The target is the S4 domain-containing protein YaaA from Eubacteriales.

Target sequence, possibly a single domain of the protein: MISFKIEGEYIKLDQLLKAASVADSGGQAKIFINAGMVTVNGEVVKQRGKKIYPGDDIMIDQTHIQVIC

Starting nanobody (VHH), numbered sequentially along the chain: EVQVVESGGGLVQPGGSLRLSCAASGFSTVGVDVHMAWYRQAPGNQHERVAIILADGIIFYRDSVKGRFTISRDNAKNTGYLQMNSLKSEDTAVYYCATILVTEGPRPKPFMYWGQGTQVTVSS

Here is the predicted structure of the unmutated complex.
Amino acid sequence: MISFKIEGEYIKLDQLLKAASVADSGGQAKIFINAGMVTVNGEVVKQRGKKIYPGDDIMIDQTHIQVIC
Amino acid sequence: EVQVVESGGGLVQPGGSLRLSCAASGFSTVGVDVHMAWYRQAPGNQHERVAIILADGIIFYRDSVKGRFTISRDNAKNTGYLQMNSLKSEDTAVYYCATILVTEGPRPKPFMYWGQGTQVTVSS
């Protein structure tokens, strides 16, 4: 479980994966998202620019990211 | 029922080699993308992804194993492999094979399966 604090209203999904060190680069994050490996609140999201808000739960591999403000 | 079985671990001296195998069964490959990954966990540490091979053949390695480990797969057998060369004491861990199924279609869903792991011990 990683609690990730954002300072703005939201963060884009690919930026979140990179900032949380789940992906090594934006390119790796994009590939993982396009591969269907990432869920947001239990549903697969294939849009790398998906807006993620405080309270959203992201899962990739064994990593759970809880976004907070 | 999906089953994932890892094998090929053991005790090896530094500089040695091991080849891990991952046998995945109990699922249809029709309408499913299959990704395979290797993770490891040393005592007191969290799981870390060592290598991943995606359904389309894209491969990523953890930086600490690049050039020493090679991931591959045999899609006809749903079997993955991790060739580990130039082993170091820091590679000592339980190694887990993860099989990640993503259903095709308008509502894709990921399912992740892995087994009980195989111990790799690198010591002189």

None of these binders was made or tested, so every structure and binding effect is a prediction.

What does H35V, in the binder's CDR1 loop, do to the starting design?

It is predicted to impair binding severely. The binder's His35 hydrogen-bonds to the backbone of target Ala35 and rests against target Met37. Valine's side chain is shorter and cannot form that bond, which may be why the model finds no reliable placement for the mutant. The starting sequence remains the working design.

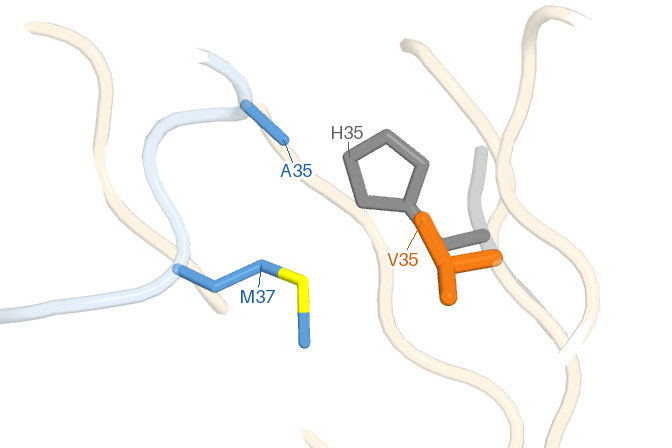
H35V is shown with the old side chain in gray, the new one in orange, and target Ala35 and Met37 in blue. The close-ups each come from a single predicted structure, whose polar contacts are dashed; the discussion ignores those that don't recur across predictions.

How does a ring fare at the same position, with H35F?

This mutant is also far less likely to bind, by the model, and its position on the target is uncertain. Phenylalanine offers a flat ring but has no polar atom for the backbone of target Ala35. Together, these mutants suggest that histidine's hydrogen bond matters in a way that hydrophobic bulk cannot replace. His35 stays.

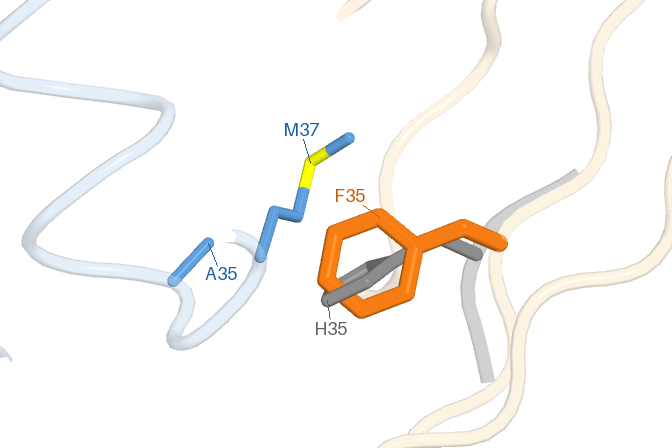
H35F is shown beside target Ala35 and Met37.

What happens with L54Y in CDR2?

Affinity is expected to fall sharply. The binder's Leu54 only grazes target Ile31, Ala35 and Met37, and with tyrosine there is no dependable model of the complex. Light contact need not mean spare room, and the large, rigid ring may crowd the target's helix. The mutation is dropped.

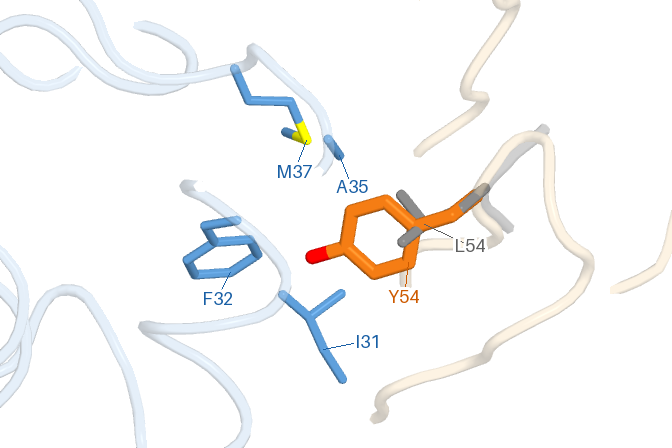
L54Y appears with target Ile31, Phe32, Ala35 and Met37.

What is the effect of pairing I52L with I58V, both in CDR2?

The pair is predicted to impair binding. The binder's Ile52 lies against target Phe32 and Met37, and its Ile58 against target Ile31, whereas the mutant cannot be placed with confidence. Leucine branches differently and valine is a carbon smaller, so either could loosen the fit to this hydrophobic patch. Their effects cannot be separated, and both isoleucines stay.

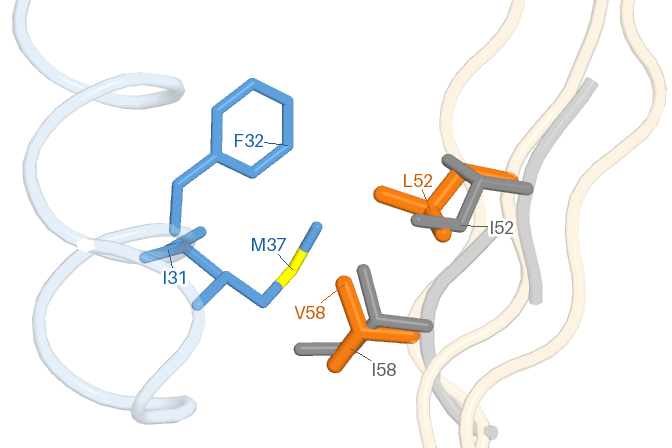
I52L and I58V are drawn with target Ile31, Phe32 and Met37.

Does V30S in CDR1 change the prediction?

Expected affinity is about the same. Neither valine nor serine keeps up any contact with the target here, which probably explains why exchanging a hydrophobic side chain for a small polar one matters so little. The working design keeps Val30.

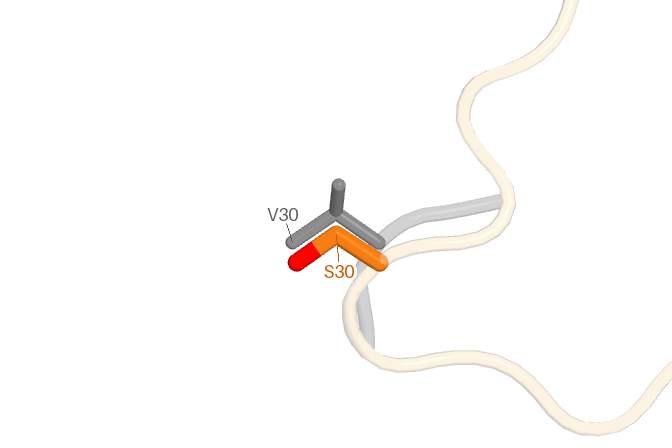
V30S is shown with no target residue close enough to be drawn.

What comes of M112V in CDR3?

This mutation is predicted to improve binding, and it enters the working design. The binder's Met112 lies against target Asp61 and Gln62, while valine only brushes Asp61. The gain therefore comes with less contact, and the contacts alone do not explain it. Possibly a compact side chain is easier to accommodate beside this polar loop than a long, flexible one.

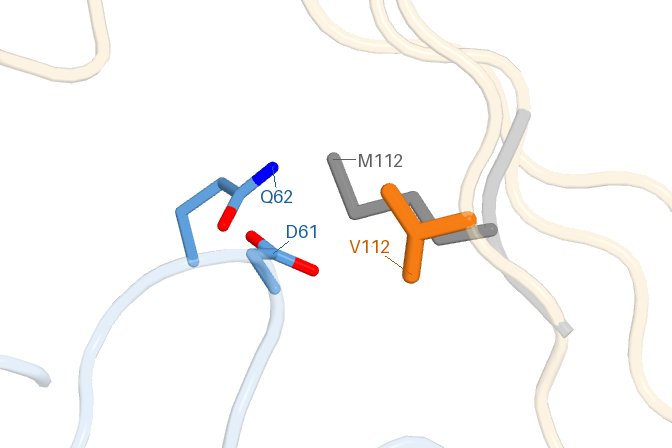
M112V is shown beside target Asp61 and Gln62.

How do I100R and P108W act together in CDR3?

They are expected to reduce affinity greatly. In the working design, Ile100 lightly touches target Met37 and Asp61, and Pro108 sits against target Val44. The mutant has no trustworthy bound arrangement. Arginine brings charge and length to a partly hydrophobic spot, while tryptophan adds bulk and removes proline's restraint on the loop. Either could be responsible, and neither is kept.

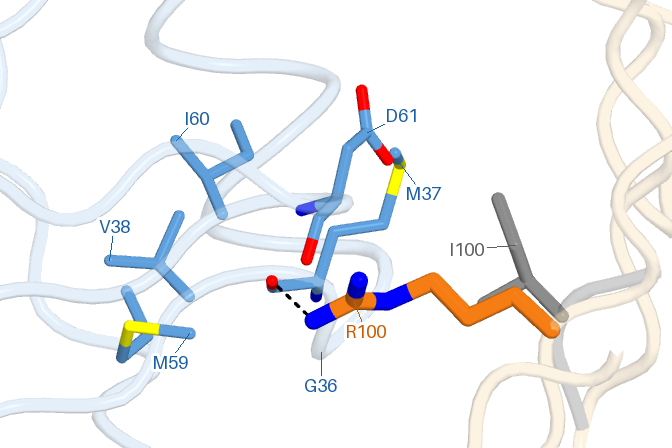
I100R appears among target residues including Gly36, Met37, Met59 and Asp61.

What about L54V combined with F60M in CDR2?

The double mutant is more likely to bind, by the model, and both mutations join M112V in the working design. The binder's Val54 still grazes target Ile31 and Ala35 but no longer reaches Met37. Its Met60 lies against target Gln28, Ile31 and Phe32, just as the phenylalanine did. A smaller residue at 54 may ease crowding, or flexible methionine may follow the helix surface better than a ring, but neither mutation can be credited alone.

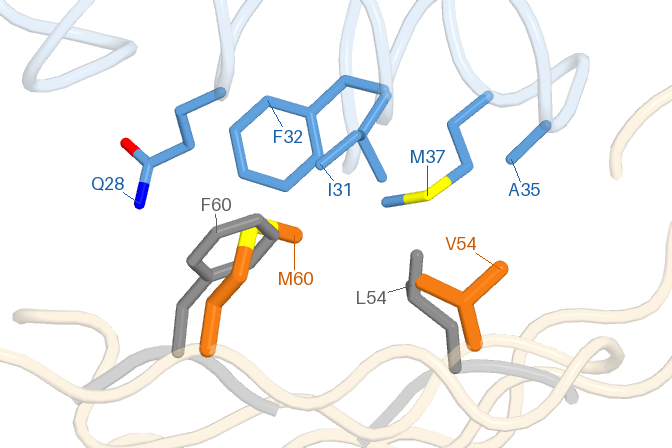
L54V and F60M are drawn with target Gln28, Ile31, Phe32, Ala35 and Met37.

What follows from T29S in CDR1 together with V112R in CDR3?

A large loss of affinity is predicted, and the working design takes neither mutation. Binder position 29 has no lasting contact with the target as threonine or as serine. Where Val112 only brushes target Asp61, arginine presses against it and hydrogen-bonds to the backbones of target Met37 and Asp61. However, the binder's Ile100 loses its packing against Met37. That loss may outweigh the new bonds, although this mutant cannot exclude a contribution from T29S.

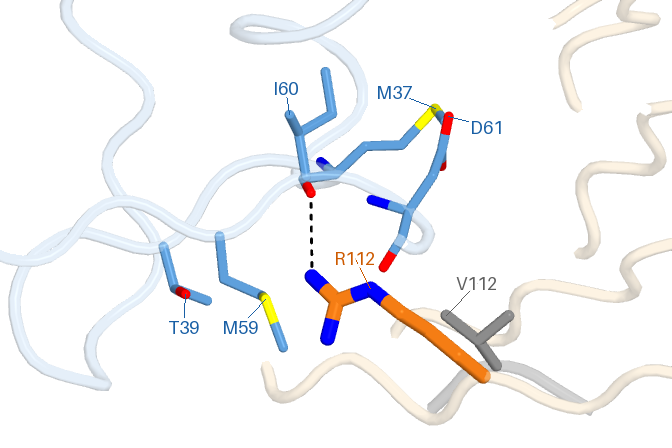
V112R is shown with target Met37, Thr39, Met59, Ile60 and Asp61.

How does V112I compare with the working design?

It is expected to reduce affinity. Isoleucine is just one carbon larger than valine, and it turns a light touch on target Asp61 into firmer contact. Pressing more hydrocarbon against a charged residue may be unfavorable, since it can displace water without supplying a polar partner. Val112 is retained.

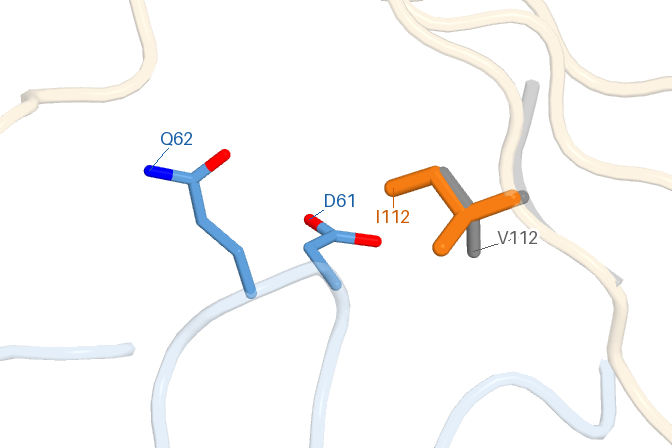
V112I appears beside target Asp61 and Gln62.

What does K109R do in CDR3?

It leaves predicted binding essentially unchanged. Lysine and arginine are both long and positively charged, and each only skims target Val44. The exchange seems to offer the interface nothing new, and the working design keeps Lys109.

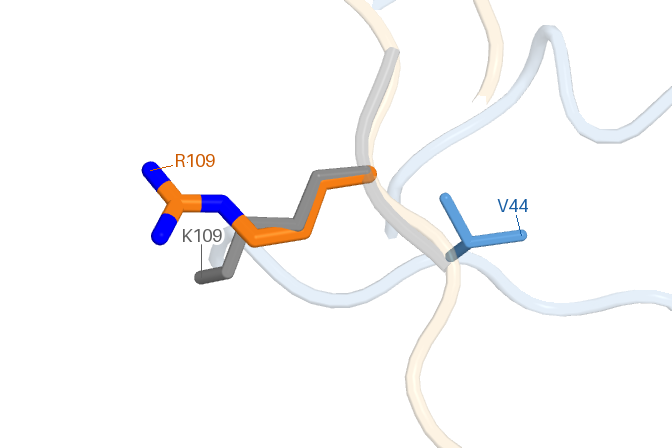
K109R is drawn with target Val44.

How does V102W, in the same loop, turn out?

By the model, this mutant is much less likely to bind. The binder's Val102 rests on target Gly36, where the lack of a side chain allows a close approach to the backbone. Tryptophan's double ring is probably too large for that space, though the modelled complex is too uncertain to show a particular clash. Val102 stays.

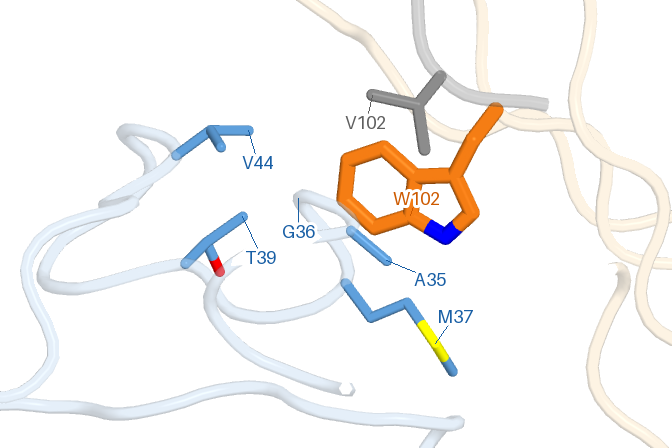
V102W is shown with target Ala35, Gly36, Met37, Thr39 and Val44.

What happens when V112R is made alone?

It is predicted to impair binding and is not adopted. In place of valine's slight contact with target Asp61, arginine lies against target Met59 and Asp61 and hydrogen-bonds to the backbones of Met37 and Met59. Once again the binder's Ile100 loses its packing on target Met37, so that loss does not require T29S. The long side chain appears to win its bonds at the expense of a neighbor's hydrophobic contact, and it makes no salt bridge despite the nearby aspartate.

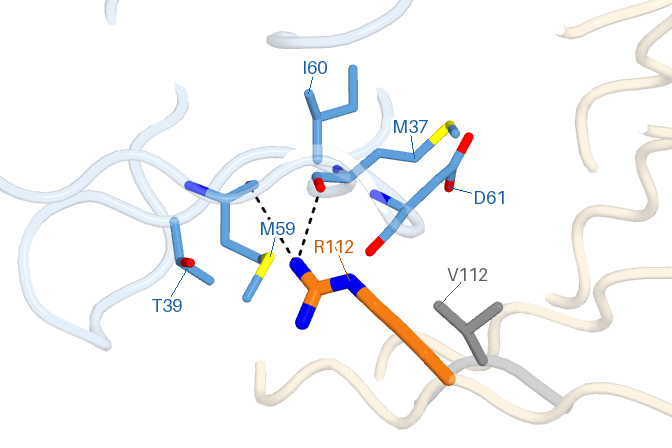
V112R appears among target Met37, Thr39, Met59, Ile60 and Asp61.

What is the result of M60F with V112K?

The combination is expected to reduce affinity steeply. In the working design, Met60 covers target Gln28, Ile31 and Phe32, and Val112 just reaches target Asp61; the mutant has no reliable position on the target. Phenylalanine at 60 is compatible with a well-defined complex in earlier designs, which casts suspicion on the long, charged lysine, but its effect is not isolated. Both mutations are dropped.

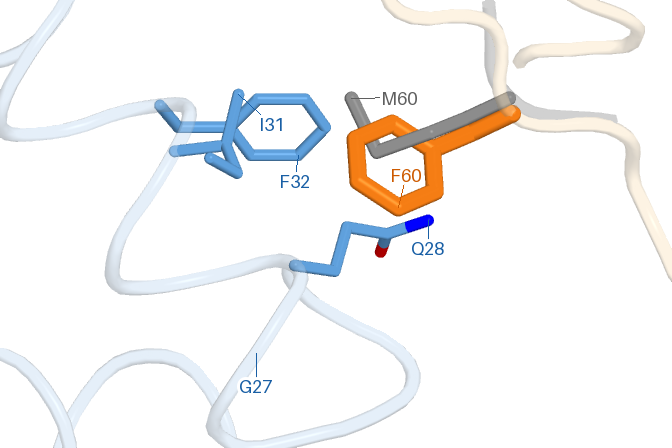
M60F is drawn with target Gly27, Gln28, Ile31 and Phe32.

What does V54Y do now that the binder has methionine at 60?

It is predicted to impair binding badly. The binder's Val54 makes glancing contact with target Ile31 and Ala35, and with tyrosine the model cannot settle on a bound arrangement. This echoes L54Y in a different background and strengthens the inference that there is little room for a large ring beside the helix. The working design keeps Val54.

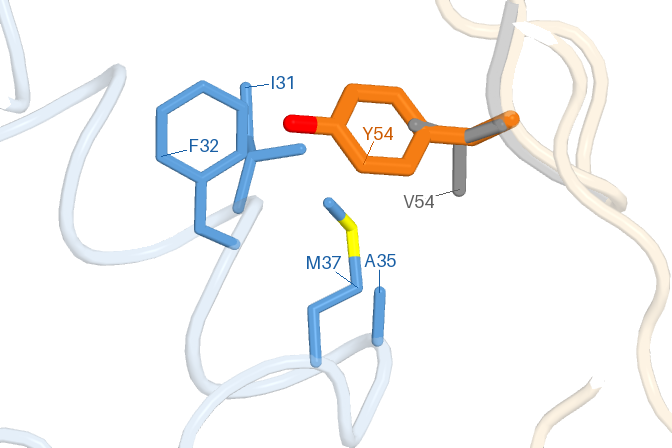
V54Y is laid onto the earlier design's pose, with target Ile31, Phe32, Ala35 and Met37.

What is the effect of P110N in CDR3?

This mutation is expected to enhance affinity, and it is carried into the working design. The binder's Pro110 sits against target Thr39 and Val44. Asparagine gives up the Thr39 contact, keeps Val44, and adds hydrogen bonds to the backbones of target Gly36 and Met37. Proline cannot donate a hydrogen bond, so the gain plausibly comes from giving this loop's backbone a polar partner.

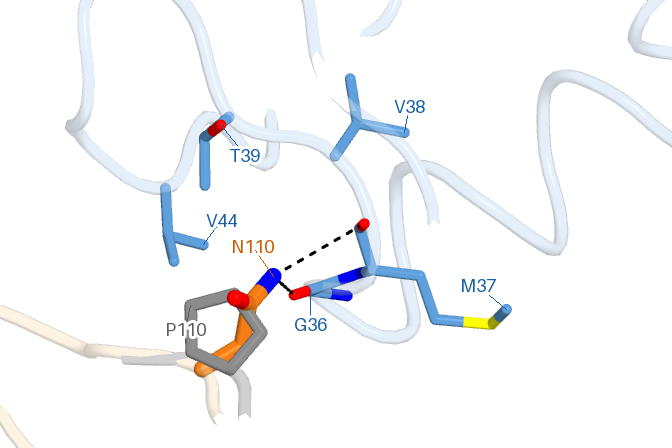
P110N is shown with target Gly36, Met37, Val38, Thr39 and Val44.

How does M60F fare when paired with V112Q?

The mutant is less likely to bind, by the model, and neither mutation is kept. The binder's Phe60 meets the same target residues as methionine: Gln28, Ile31 and Phe32. Its Gln112 lies more firmly against target Asp61 than valine does and hydrogen-bonds to that residue's backbone, but its Asn110 loses contact with target Val44. As with arginine, a new bond from position 112 coincides with lost packing elsewhere, although either mutation could account for the outcome.

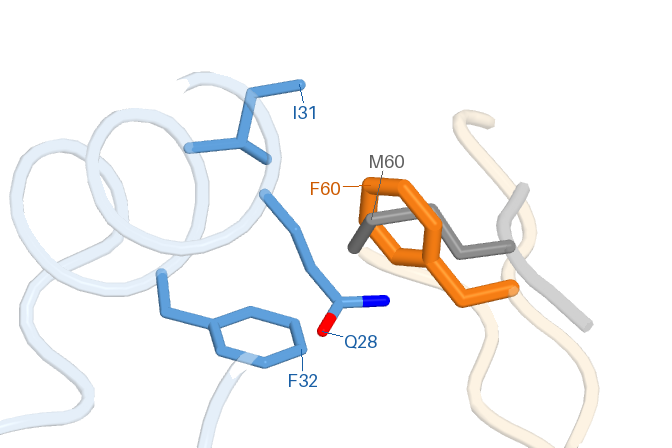
M60F appears beside target Gln28, Ile31 and Phe32.

Which design comes out best overall?

It is the working design carrying L54V, F60M, P110N and M112V. By the model it is far more likely to bind than the starting nanobody, and its interface is predicted with confidence.

Final sequence: EVQVVESGGGLVQPGGSLRLSCAASGFSTVGVDVHMAWYRQAPGNQHERVAIIVADGIIMYRDSVKGRFTISRDNAKNTGYLQMNSLKSEDTAVYYCATILVTEGPRPKNFVYWGQGTQVTVSS

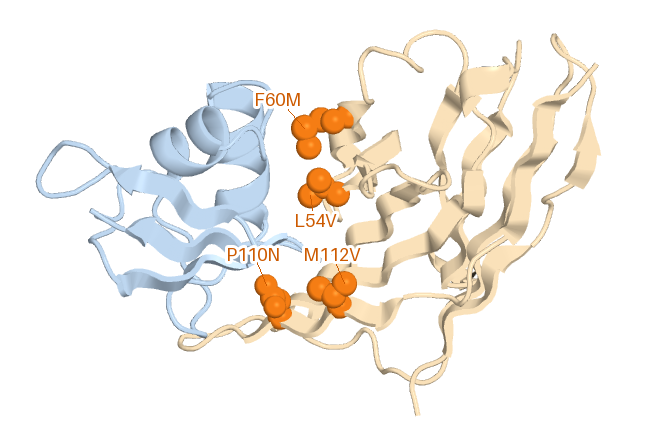
The whole final complex is shown with the target in pale blue, the binder in pale orange, and the side chains that differ from the start as orange spheres.

What does this target want from a binder?

The predictions favor closely fitted hydrophobic side chains over target Ile31, Phe32 and Met37, supplied by the binder's Ile52, Ile58, Met60 and Ile100. Methionine at 60 is favored in combination with a small valine at 54. In CDR3, a compact Val102 suits target Gly36, and Pro108 rests on target Val44 and Lys46.

They also favor polar side chains that reach the target's backbone, with the binder's His35 bonding to target Ala35 and its Asn110 to target Gly36 and Met37. The framework serves the target's Asp61 and Gln62: binder Tyr39 hydrogen-bonds to Asp61, Arg49 forms a salt bridge with it, His47 hydrogen-bonds to Gln62, and Trp114 lies against both. No mutant tests those framework positions. Nearby, at binder position 112, valine is preferred to methionine, isoleucine and arginine, even though all three touch the target more.

The predictions argue against replacing the binder's His35 with a nonpolar residue, putting large rings at 54 or 102, and lengthening the side chain at 112. They also disfavor the pairs I52L with I58V and I100R with P108W. An added hydrogen bond appears to help when the surrounding hydrophobic packing, especially on target Met37 and Val44, stays intact.